The target was a DUF2617 family protein from Hymenobacteraceae.

Target sequence: MSEKIYSELQHLPGLPLTKTTRLGHVQFFHFGKAHITNASGLILDVGAWTLEVACHWQLEEAGTVAIRFEDAGIPRDTQALADPTFDPLVPGSNLRDRKLQELVRHQREHLQVQQVAATPDGDIIITFANQQVLHIRPSQGVLETTAYFWRFFSNTGTQEALSFGPNGVERA

Starting nanobody, numbered sequentially along the chain: QVQLQESGGGLVQPGGSLRLSCAASGDVSRISLMGWYRQSPGKQRELVATISSDGEIRHVYSVKGRFTISRENAKNAWYLQMNSLKPEDTGVYYCHAVTIWLRKSWGQGTQVTVSS

Predicted complex (target, then binder):
């Protein structure tokens, strides 16, 4: 199992983390650059590869957790602390979103993937050139309404996604 | 869903102490972050303190050193110990929880009044 994950994730080394997005509680990490043409004929800049995450994750640095999964429950800044309409589901609303935005915005040239590792329980460990570590942790749960803890796919290729779910690894 | 019920509010003199309790029921295994907010008269609700499921604690500056948030996992409960209370701490205190799917729940609130 971990060998299949490791082998597929070898598309990542050499690529930078270029963008992150979120839909509900599902986090997307976009690596590299590529172009697609949408249904309207517009050329869009996308990542070459995307890791879609519906499980626990965190960013680690120097043995500490720099971006905590649980930071999503905290309003993004001092002004938002007094906002009675705070909704952590809204992209950009919470502290975790802010930390990711600042990371990608200010450290992009230092976020090149150096190494990828995988564990038998489906964790993914991505080490960047700046020695920060993105740890994707299906072992710590999450899901709700997705069939997979995570999916890995090319935005421009025709390959089926690699998915990890409650029944293990599959292509779909 | 998670249901939350606060208790422990009341009237106290400046410099006094109170301990607020929050009991959680329902789908409590899914709580990622627990916290306390307060709403002072004429102001918007504001965060006071949080404790995450991994044990990380945060307090806002105005209460740091005076308030302590804590958690009792066996009872699905968390607490706010409020010491050295000031008139500025007067307000309605709300228990708050966020699930691992980023859904939030609120208690109904408990009144804290700091007055001589």
């Amino acid at each position: 199992m971990s060998e299949k994950i490791y082998s597929e994730l070898q598309h990542l080394p050499g690529l930078p983390l270029t963008k992150t997005t979120r839909l509900g509680h599902v986090q997307f990490f976009h690596f590299g650059k590529a172009h697609i043409t949408n249904a309207s004929g517009l050329i869009l800049d996308v990542g070459a590869w995307t890791l879609e995450v519906a499980c626990h994750w965190q960013l680690e640095e120097a043995g500490t957790v720099a971006i905590r999964f649980e930071d999503a429950g905290i309003p993004r800044d001092t002004q938002a602390l007094a906002d009675p309409t705070f909704d952590p589901l809204v992209p950009g609303s919470n502290l975790r979103d802010r930390k990711l935005q600042e990371l990608v915005r200010h450290q992009r040239e230092h976020l090149q993937v150096q190494q990828v590792a995988a564990t038998p329980d489906g964790d993914i460990i991505i080490t960047f050139a700046n020695q920060q570590v993105l740890h994707i942790r299906p072992s710590q749960g999450v899901l709700e309404t997705t069939a997979y803890f995570w999916r890995f796919f090319s935005n421009t290729g025709t390959q089926e996604a690699l998915s990890f779910g409650p029944n293990g690894v599959e292509r779909a | 869903q998670v249901q939350l019920q606060e208790s422990g509010g009341g009237l106290v003199q400046p410099g006094g102490s109170l301990r607020l309790s929050c009991a959680a029921s329902g789908d409590v295994s899914r709580i990622s972050l627990m916290g306390w907010y307060r709403q002072s008269p004429g102001k918007q609700r504001e965060l006071v303190a949080t404790i995450s499921s991994d044990g990380e604690i945060r307090h806002v500056y105005s209460v740091k050193g005076r308030f302590t948030i804590s958690r009792e996992n066996a009872k699905n409960a968390w607490y706010l110990q409020m010491n050295s209370l000031k008139p500025e701490d007067t307000g309605v205190y709300y228990c708050h929880a966020v699930t691992i799917w980023l859904r939030k729940s609120w208690g109904q609130g408990t009144q804290v009044t700091v007055s001589s």

All structures and binding effects described here were predicted from computer models of the interface, not measured.

## Candidate 1: W101R

Replacing Trp101 in the binder's CDR3 with arginine weakened predicted binding. Tryptophan had packed against target His25, Val142 and Glu144 and hydrogen-bonded to the Val142 backbone. Arginine formed a salt bridge with Glu144 and hydrogen bonds to His25 and the Leu143 backbone, but both it and binder Ile100 lost touch with Val142. The new polar contacts apparently could not make up for the broad aromatic surface.

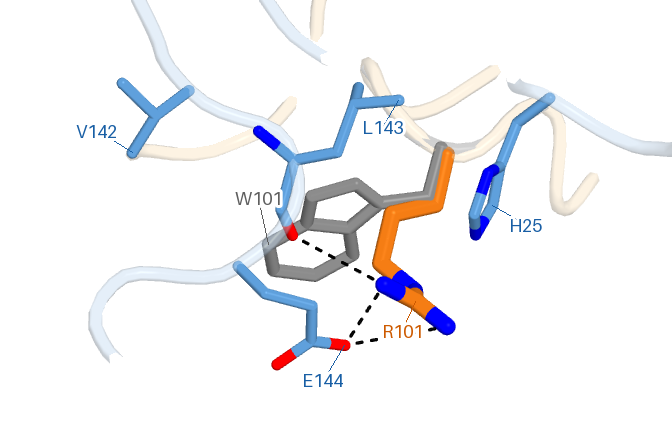
W101R beside target His25, Val142, Leu143 and Glu144, with the old side chain in gray, the new one in orange and target residues in blue. These views use one predicted model apiece and draw its polar contacts as dashes; some don't hold up in repeat predictions, and the text doesn't count them.

## Candidate 2: D54E and W101R

Combining D54E in CDR2 with W101R had a strongly negative predicted effect. Binder Asp54 had formed a salt bridge with target Arg68 while lying near the like-charged Glu70, and a longer acid may have upset that balance. No reliable binding arrangement emerged to test this idea.

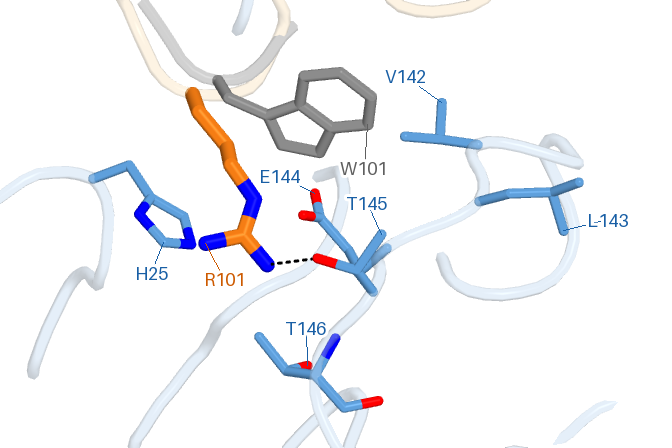
W101R near target His25, Val142, Leu143 and Glu144.

## Candidate 3: S32T

With S32T in CDR1, predicted binding was weaker. Serine had only grazed target Glu70, and threonine lightly brushed both Phe69 and Glu70. Binder Ser53 lost its hydrogen bond to Glu70, suggesting that the added methyl group disturbed the neighboring loop.

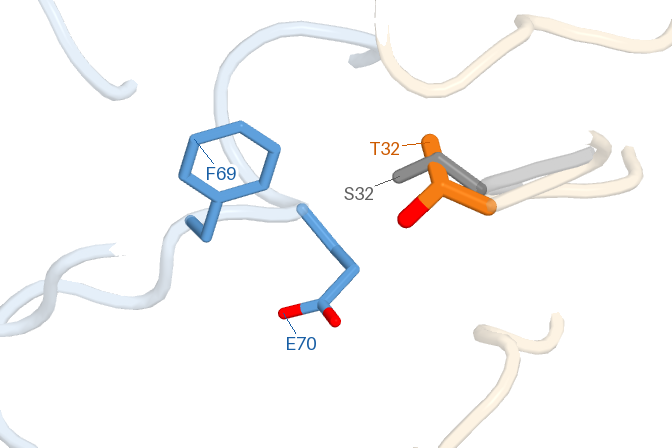
S32T beside target Phe69 and Glu70.

## Candidate 4: R58Y

The CDR2 replacement R58Y had a negative predicted effect. Although close to the positive Lys99 of the target, arginine had made a salt bridge with Asp71 and packed against Ile74. Tyrosine kept no consistent contact, so relieving the possible repulsion seemed to cost both useful interactions.

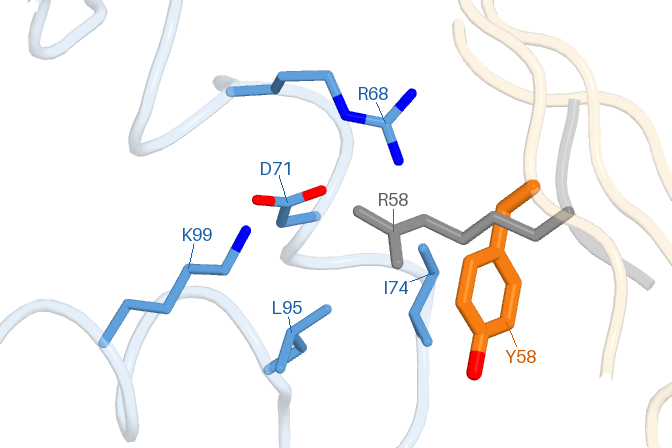
R58Y with target Arg68, Asp71, Ile74 and Lys99.

## Candidate 5: V98N

Predicted binding became much weaker with V98N in CDR3. Valine had rested on target Gly73, where the absence of a side chain lets a small hydrophobic group approach the helix closely. Asparagine probably suited this snug site poorly because its amide needs hydrogen-bonding partners, although the complex was too uncertain to show its contacts.

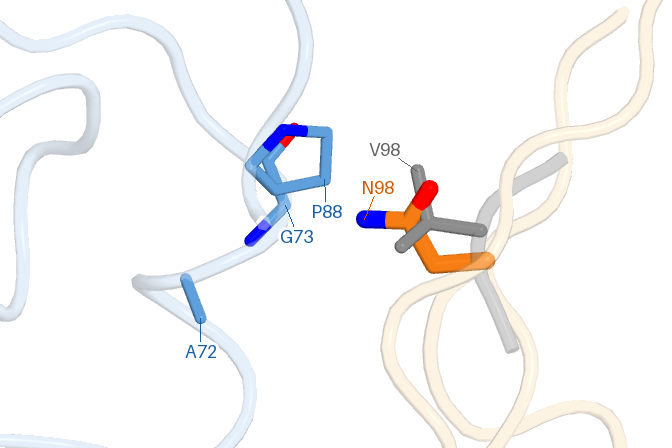
V98N near target Ala72, Gly73 and Pro88.

## Candidate 6: S32R and R103Y

Together, S32R in CDR1 and R103Y in CDR3 made predicted binding far weaker. The first put a long, charged side chain where serine had scarcely reached target Glu70. The second removed the charge that had paired with target Glu144. The binder could not be placed with confidence, and neither replacement could be singled out as the cause.

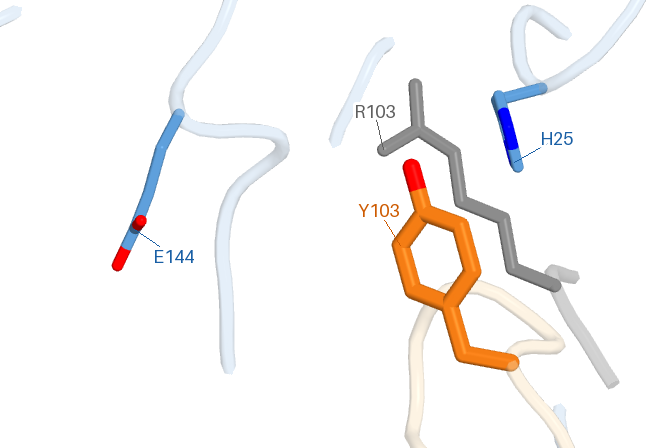
R103Y near target His25 and Glu144.

## Candidate 7: S52T

For S52T in CDR2, the predicted effect was negative. Both serine and threonine packed against target Glu70, while a backbone hydrogen bond between binder Leu47 and target Leu81 disappeared. The branched side chain may have been awkward here, but the contacts offered no clear explanation.

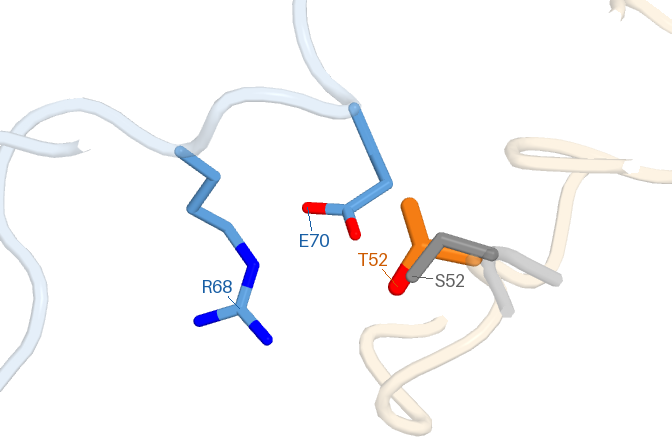
S52T beside target Arg68 and Glu70.

## Candidate 8: T50P

Introducing proline through T50P in CDR2 weakened predicted binding. Threonine had made only glancing contact with target Ile74. Proline made no lasting contact, and binder Leu33 also lost its packing on Ile74. Because proline restricts the backbone and lacks an amide hydrogen, it may have distorted the strand supporting these residues.

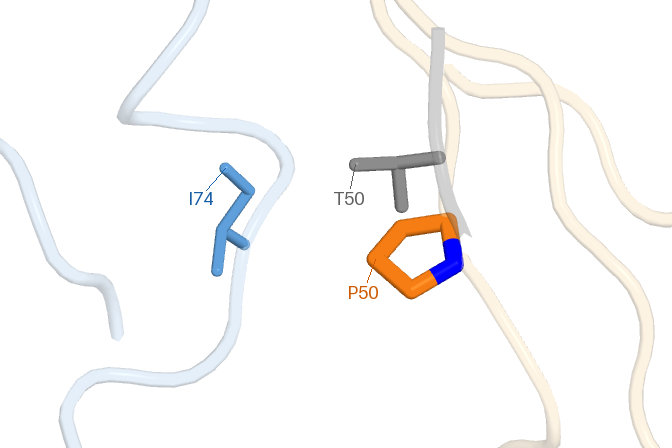
T50P near target Ile74.

## Candidate 9: L102F

The predicted effect of L102F in CDR3 was strongly negative. Leucine had nestled among target His25, Ala72, Pro88 and Leu89, a largely nonpolar pocket. Phenylalanine preserved the hydrophobic character but yielded no dependable model of the complex, hinting that size and shape also mattered.

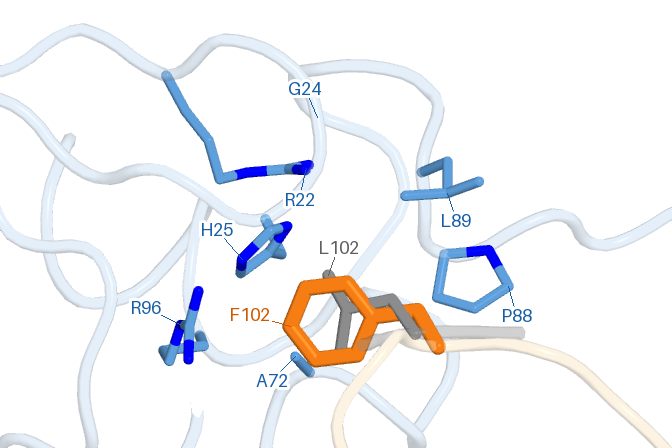
L102F among target Arg22, His25, Ala72, Pro88 and Leu89.

## Candidate 10: E56Q and L102F

Pairing E56Q in CDR2 with L102F again left predicted binding much weaker than that of the working design, still the starting sequence. Binder Glu56 had packed against target Arg68, and glutamine removed its complementary charge. The binder's placement was uncertain, and since L102F alone had done similar damage, little could be learned about E56Q.

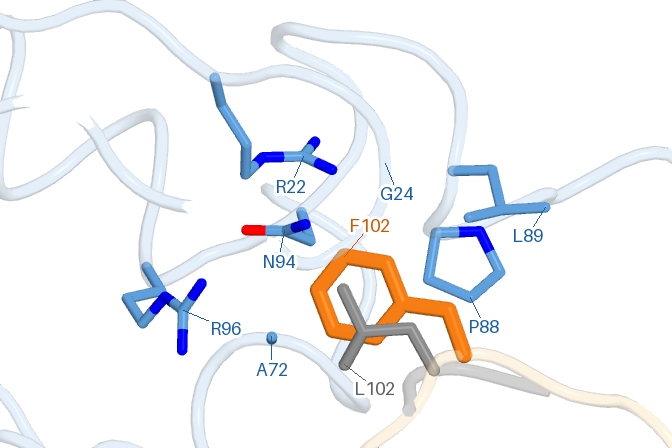
L102F near target Arg22, Ala72, Pro88 and Leu89.

## Candidate 11: S52A and R103H

With S52A in CDR2 and R103H in CDR3, predicted binding was stronger, and this candidate became the working design. Alanine kept serine's packing against target Glu70. Histidine gave up arginine's salt bridge with target Glu144, only brushing that residue and Leu89. Meanwhile, binder Lys104 gained packing against target Phe86, Asp87 and Pro88.

A better-seated CDR3 may have accounted for the gain, but the two replacements were not tested separately. The backbone bond from binder Leu47 to target Leu81 vanished here too, so its loss alone was a poor explanation for earlier setbacks.

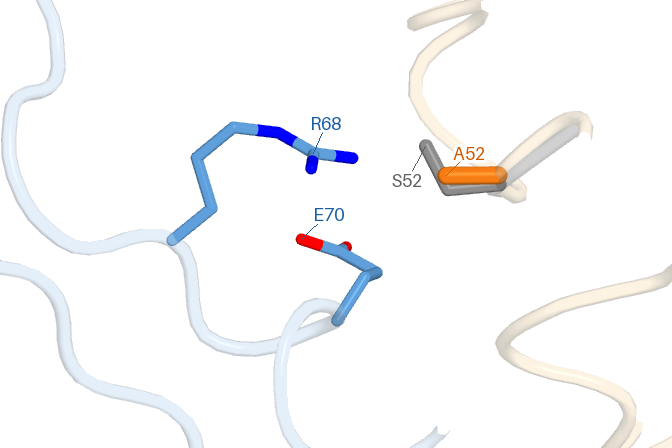
S52A beside target Arg68 and Glu70.

## Candidate 12: T50W and E56Y

Two aromatic replacements in CDR2, T50W and E56Y, had a large negative predicted effect. Tryptophan packed against target Ile74, which threonine had hardly reached, and tyrosine took over glutamate's packing on target Arg68. However, binder Arg58 lost both its salt bridge with Asp71 and its contact with Ile74. One or both rings may have crowded it out, and the negative charge beside Arg68 was also gone.

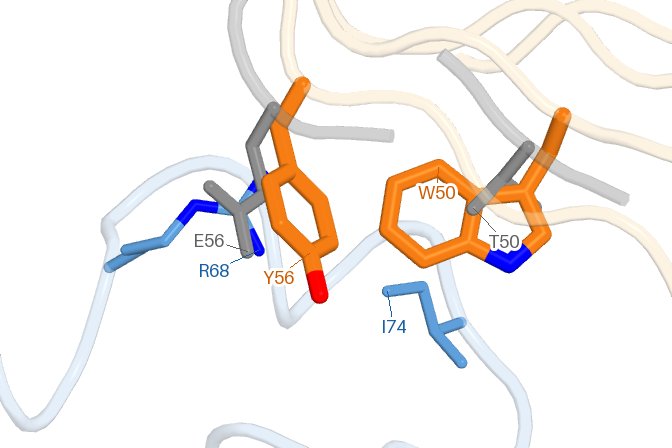
T50W and E56Y with target Ile74 and Arg68.

## Candidate 13: L102Y

L102Y made predicted binding far weaker, with no trustworthy arrangement of the complex. Tyrosine brought a rigid ring and a hydroxyl group to the site where leucine had met target His25, Ala72, Pro88 and Leu89. As with phenylalanine, a poor fit was the likely difficulty.

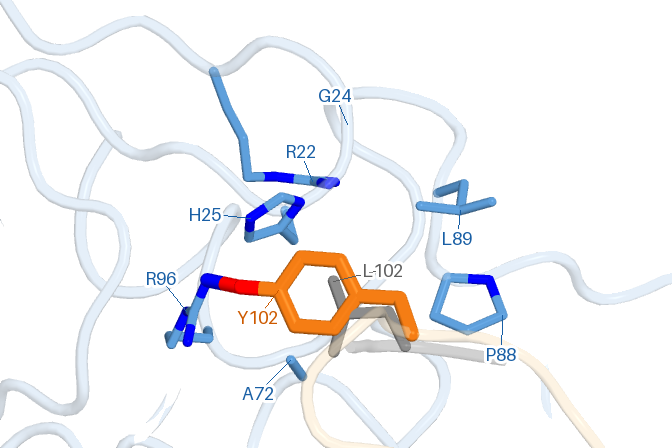
L102Y among target Arg22, His25, Ala72, Pro88 and Leu89.

## Candidate 14: L102F

Tried in the working design carrying Ala52 and His103, L102F had a negative predicted effect, though a milder one than before. Phenylalanine retained leucine's contacts and also reached target Arg22, Phe69 and Arg96, while binder Lys104 lost its packing on Asp87. Touching more residues did not mean a better fit, perhaps because accommodating the ring shifted CDR3.

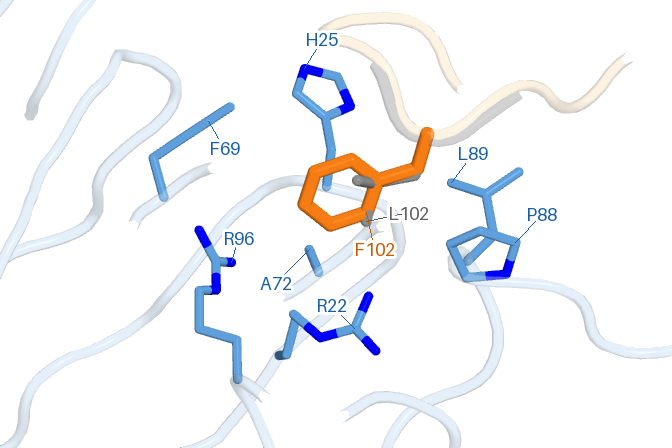
L102F with target Arg22, His25, Phe69, Ala72, Pro88, Leu89 and Arg96.

## Candidate 15: K104Q

The CDR3 replacement K104Q strengthened predicted binding and was carried into the working design. Glutamine preserved lysine's hydrogen bond to the backbone of target Phe86 and its packing on Pro88, but no longer packed against Phe86 or Asp87. A neutral amide may have supplied the hydrogen bond at a lower cost in shedding water, although the contacts alone did not explain the gain.

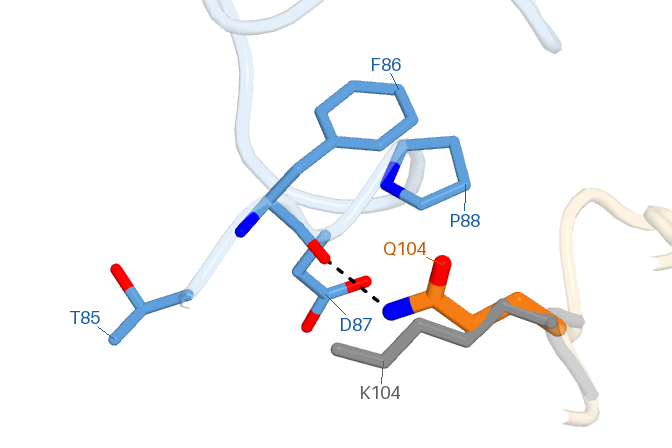
K104Q beside target Phe86, Asp87 and Pro88.

## Candidate 16: S32G and V98L

Predicted binding was much weaker with S32G in CDR1 and V98L in CDR3. Glycine removed a side chain that had just touched target Glu70, while leucine enlarged one that had fitted against target Gly73 and Pro88. Either a looser loop or crowding could have been responsible, but the modelled complex was too uncertain to distinguish them.

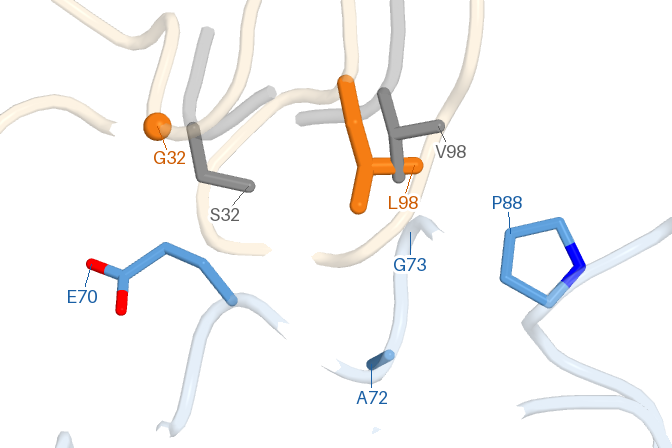
S32G and V98L near target Glu70, Ala72, Gly73 and Pro88.

## Candidate 17: L33V

Shortening a CDR1 side chain with L33V had a positive predicted effect, and valine joined the working design. Leucine had packed against target Gly73 and Ile74, whereas valine met Glu70 and Gly73. Binder His96 gained contact with target Phe86, although binder Arg58 lost its salt bridge with Asp71. The smaller residue may have let the binder settle more comfortably against the helix.

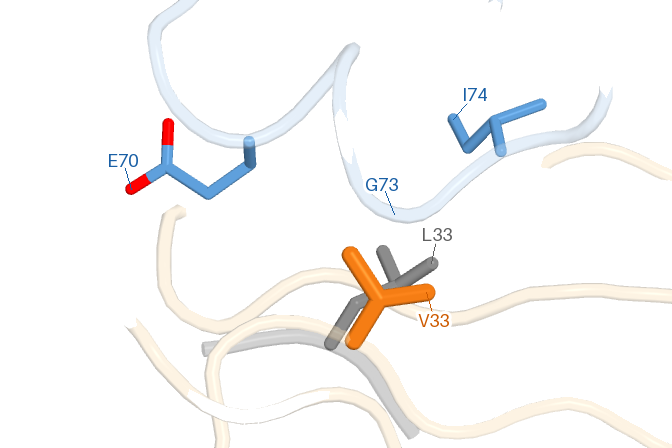
L33V beside target Glu70, Gly73 and Ile74.

## Candidate 18: V33I

V33I weakened predicted binding, so valine was retained. Isoleucine exchanged valine's contact with target Glu70 for one with Ile74, restoring the pattern seen with leucine. The salt bridge from binder Arg58 to target Asp71 returned, but one between binder Glu56 and target Arg68 was lost. Since valine and isoleucine branch at the same carbon, smaller size seemed the likelier source of valine's advantage.

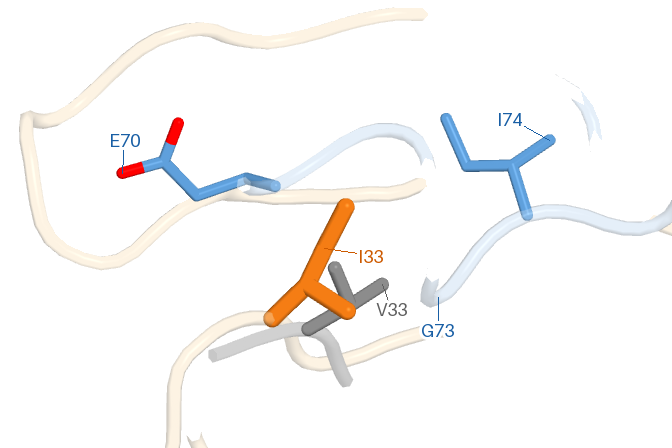
V33I beside target Glu70, Gly73 and Ile74.

## The resulting design

The best design was candidate 17, carrying L33V, S52A, R103H and K104Q. Its interface was modelled with confidence, and its predicted binding was much stronger than that of the starting nanobody.

Final sequence: QVQLQESGGGLVQPGGSLRLSCAASGDVSRISVMGWYRQSPGKQRELVATIASDGEIRHVYSVKGRFTISRENAKNAWYLQMNSLKPEDTGVYYCHAVTIWLHQSWGQGTQVTVSS

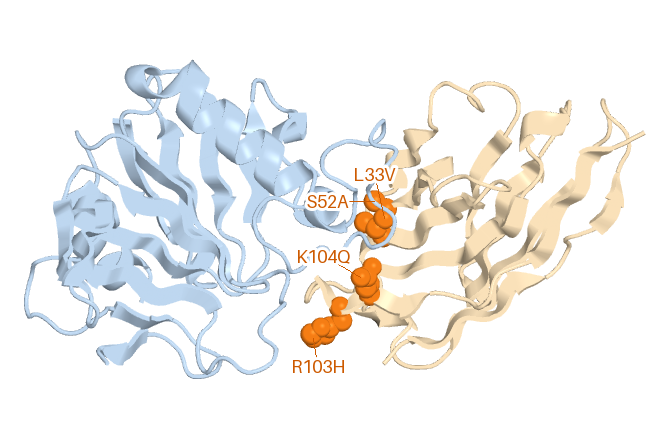
The final complex, with the target in pale blue, the binder in pale orange and side chains differing from the start as orange spheres.

## What the target asked of a binder

The predictions favored closely fitted hydrophobic side chains in CDR3: Leu102 in the pocket formed by target His25, Ala72, Pro88 and Leu89, Val98 against Gly73 and Pro88, and the broad ring of Trp101 across His25, Val142 and Glu144, with binder Ile100 alongside. Polar residues without a strong positive charge served nearby. In the final model, binder His103 hydrogen-bonded to target Glu144, and Gln104 to the Phe86 backbone.

Along the target helix bearing Glu70 and Gly73, the models favored small binder residues: Val33, Ser32 and Ala52, the last supported only in combination with His103. Binder Ser53 supplied a hydrogen bond to Glu70, and the acidic Asp54 and Glu56 paired with target Arg68. Binder Arg58 was preferred to tyrosine and still packed on Ile74 after losing its salt bridge.

The predictions argued against aromatic rings at binder position 102, asparagine at 98, arginine at 101, proline at 50, threonine at 32 or 52, side chains larger than valine at 33, and paired aromatics at 50 and 56. Overall, they favored fit over added bulk or extra salt bridges.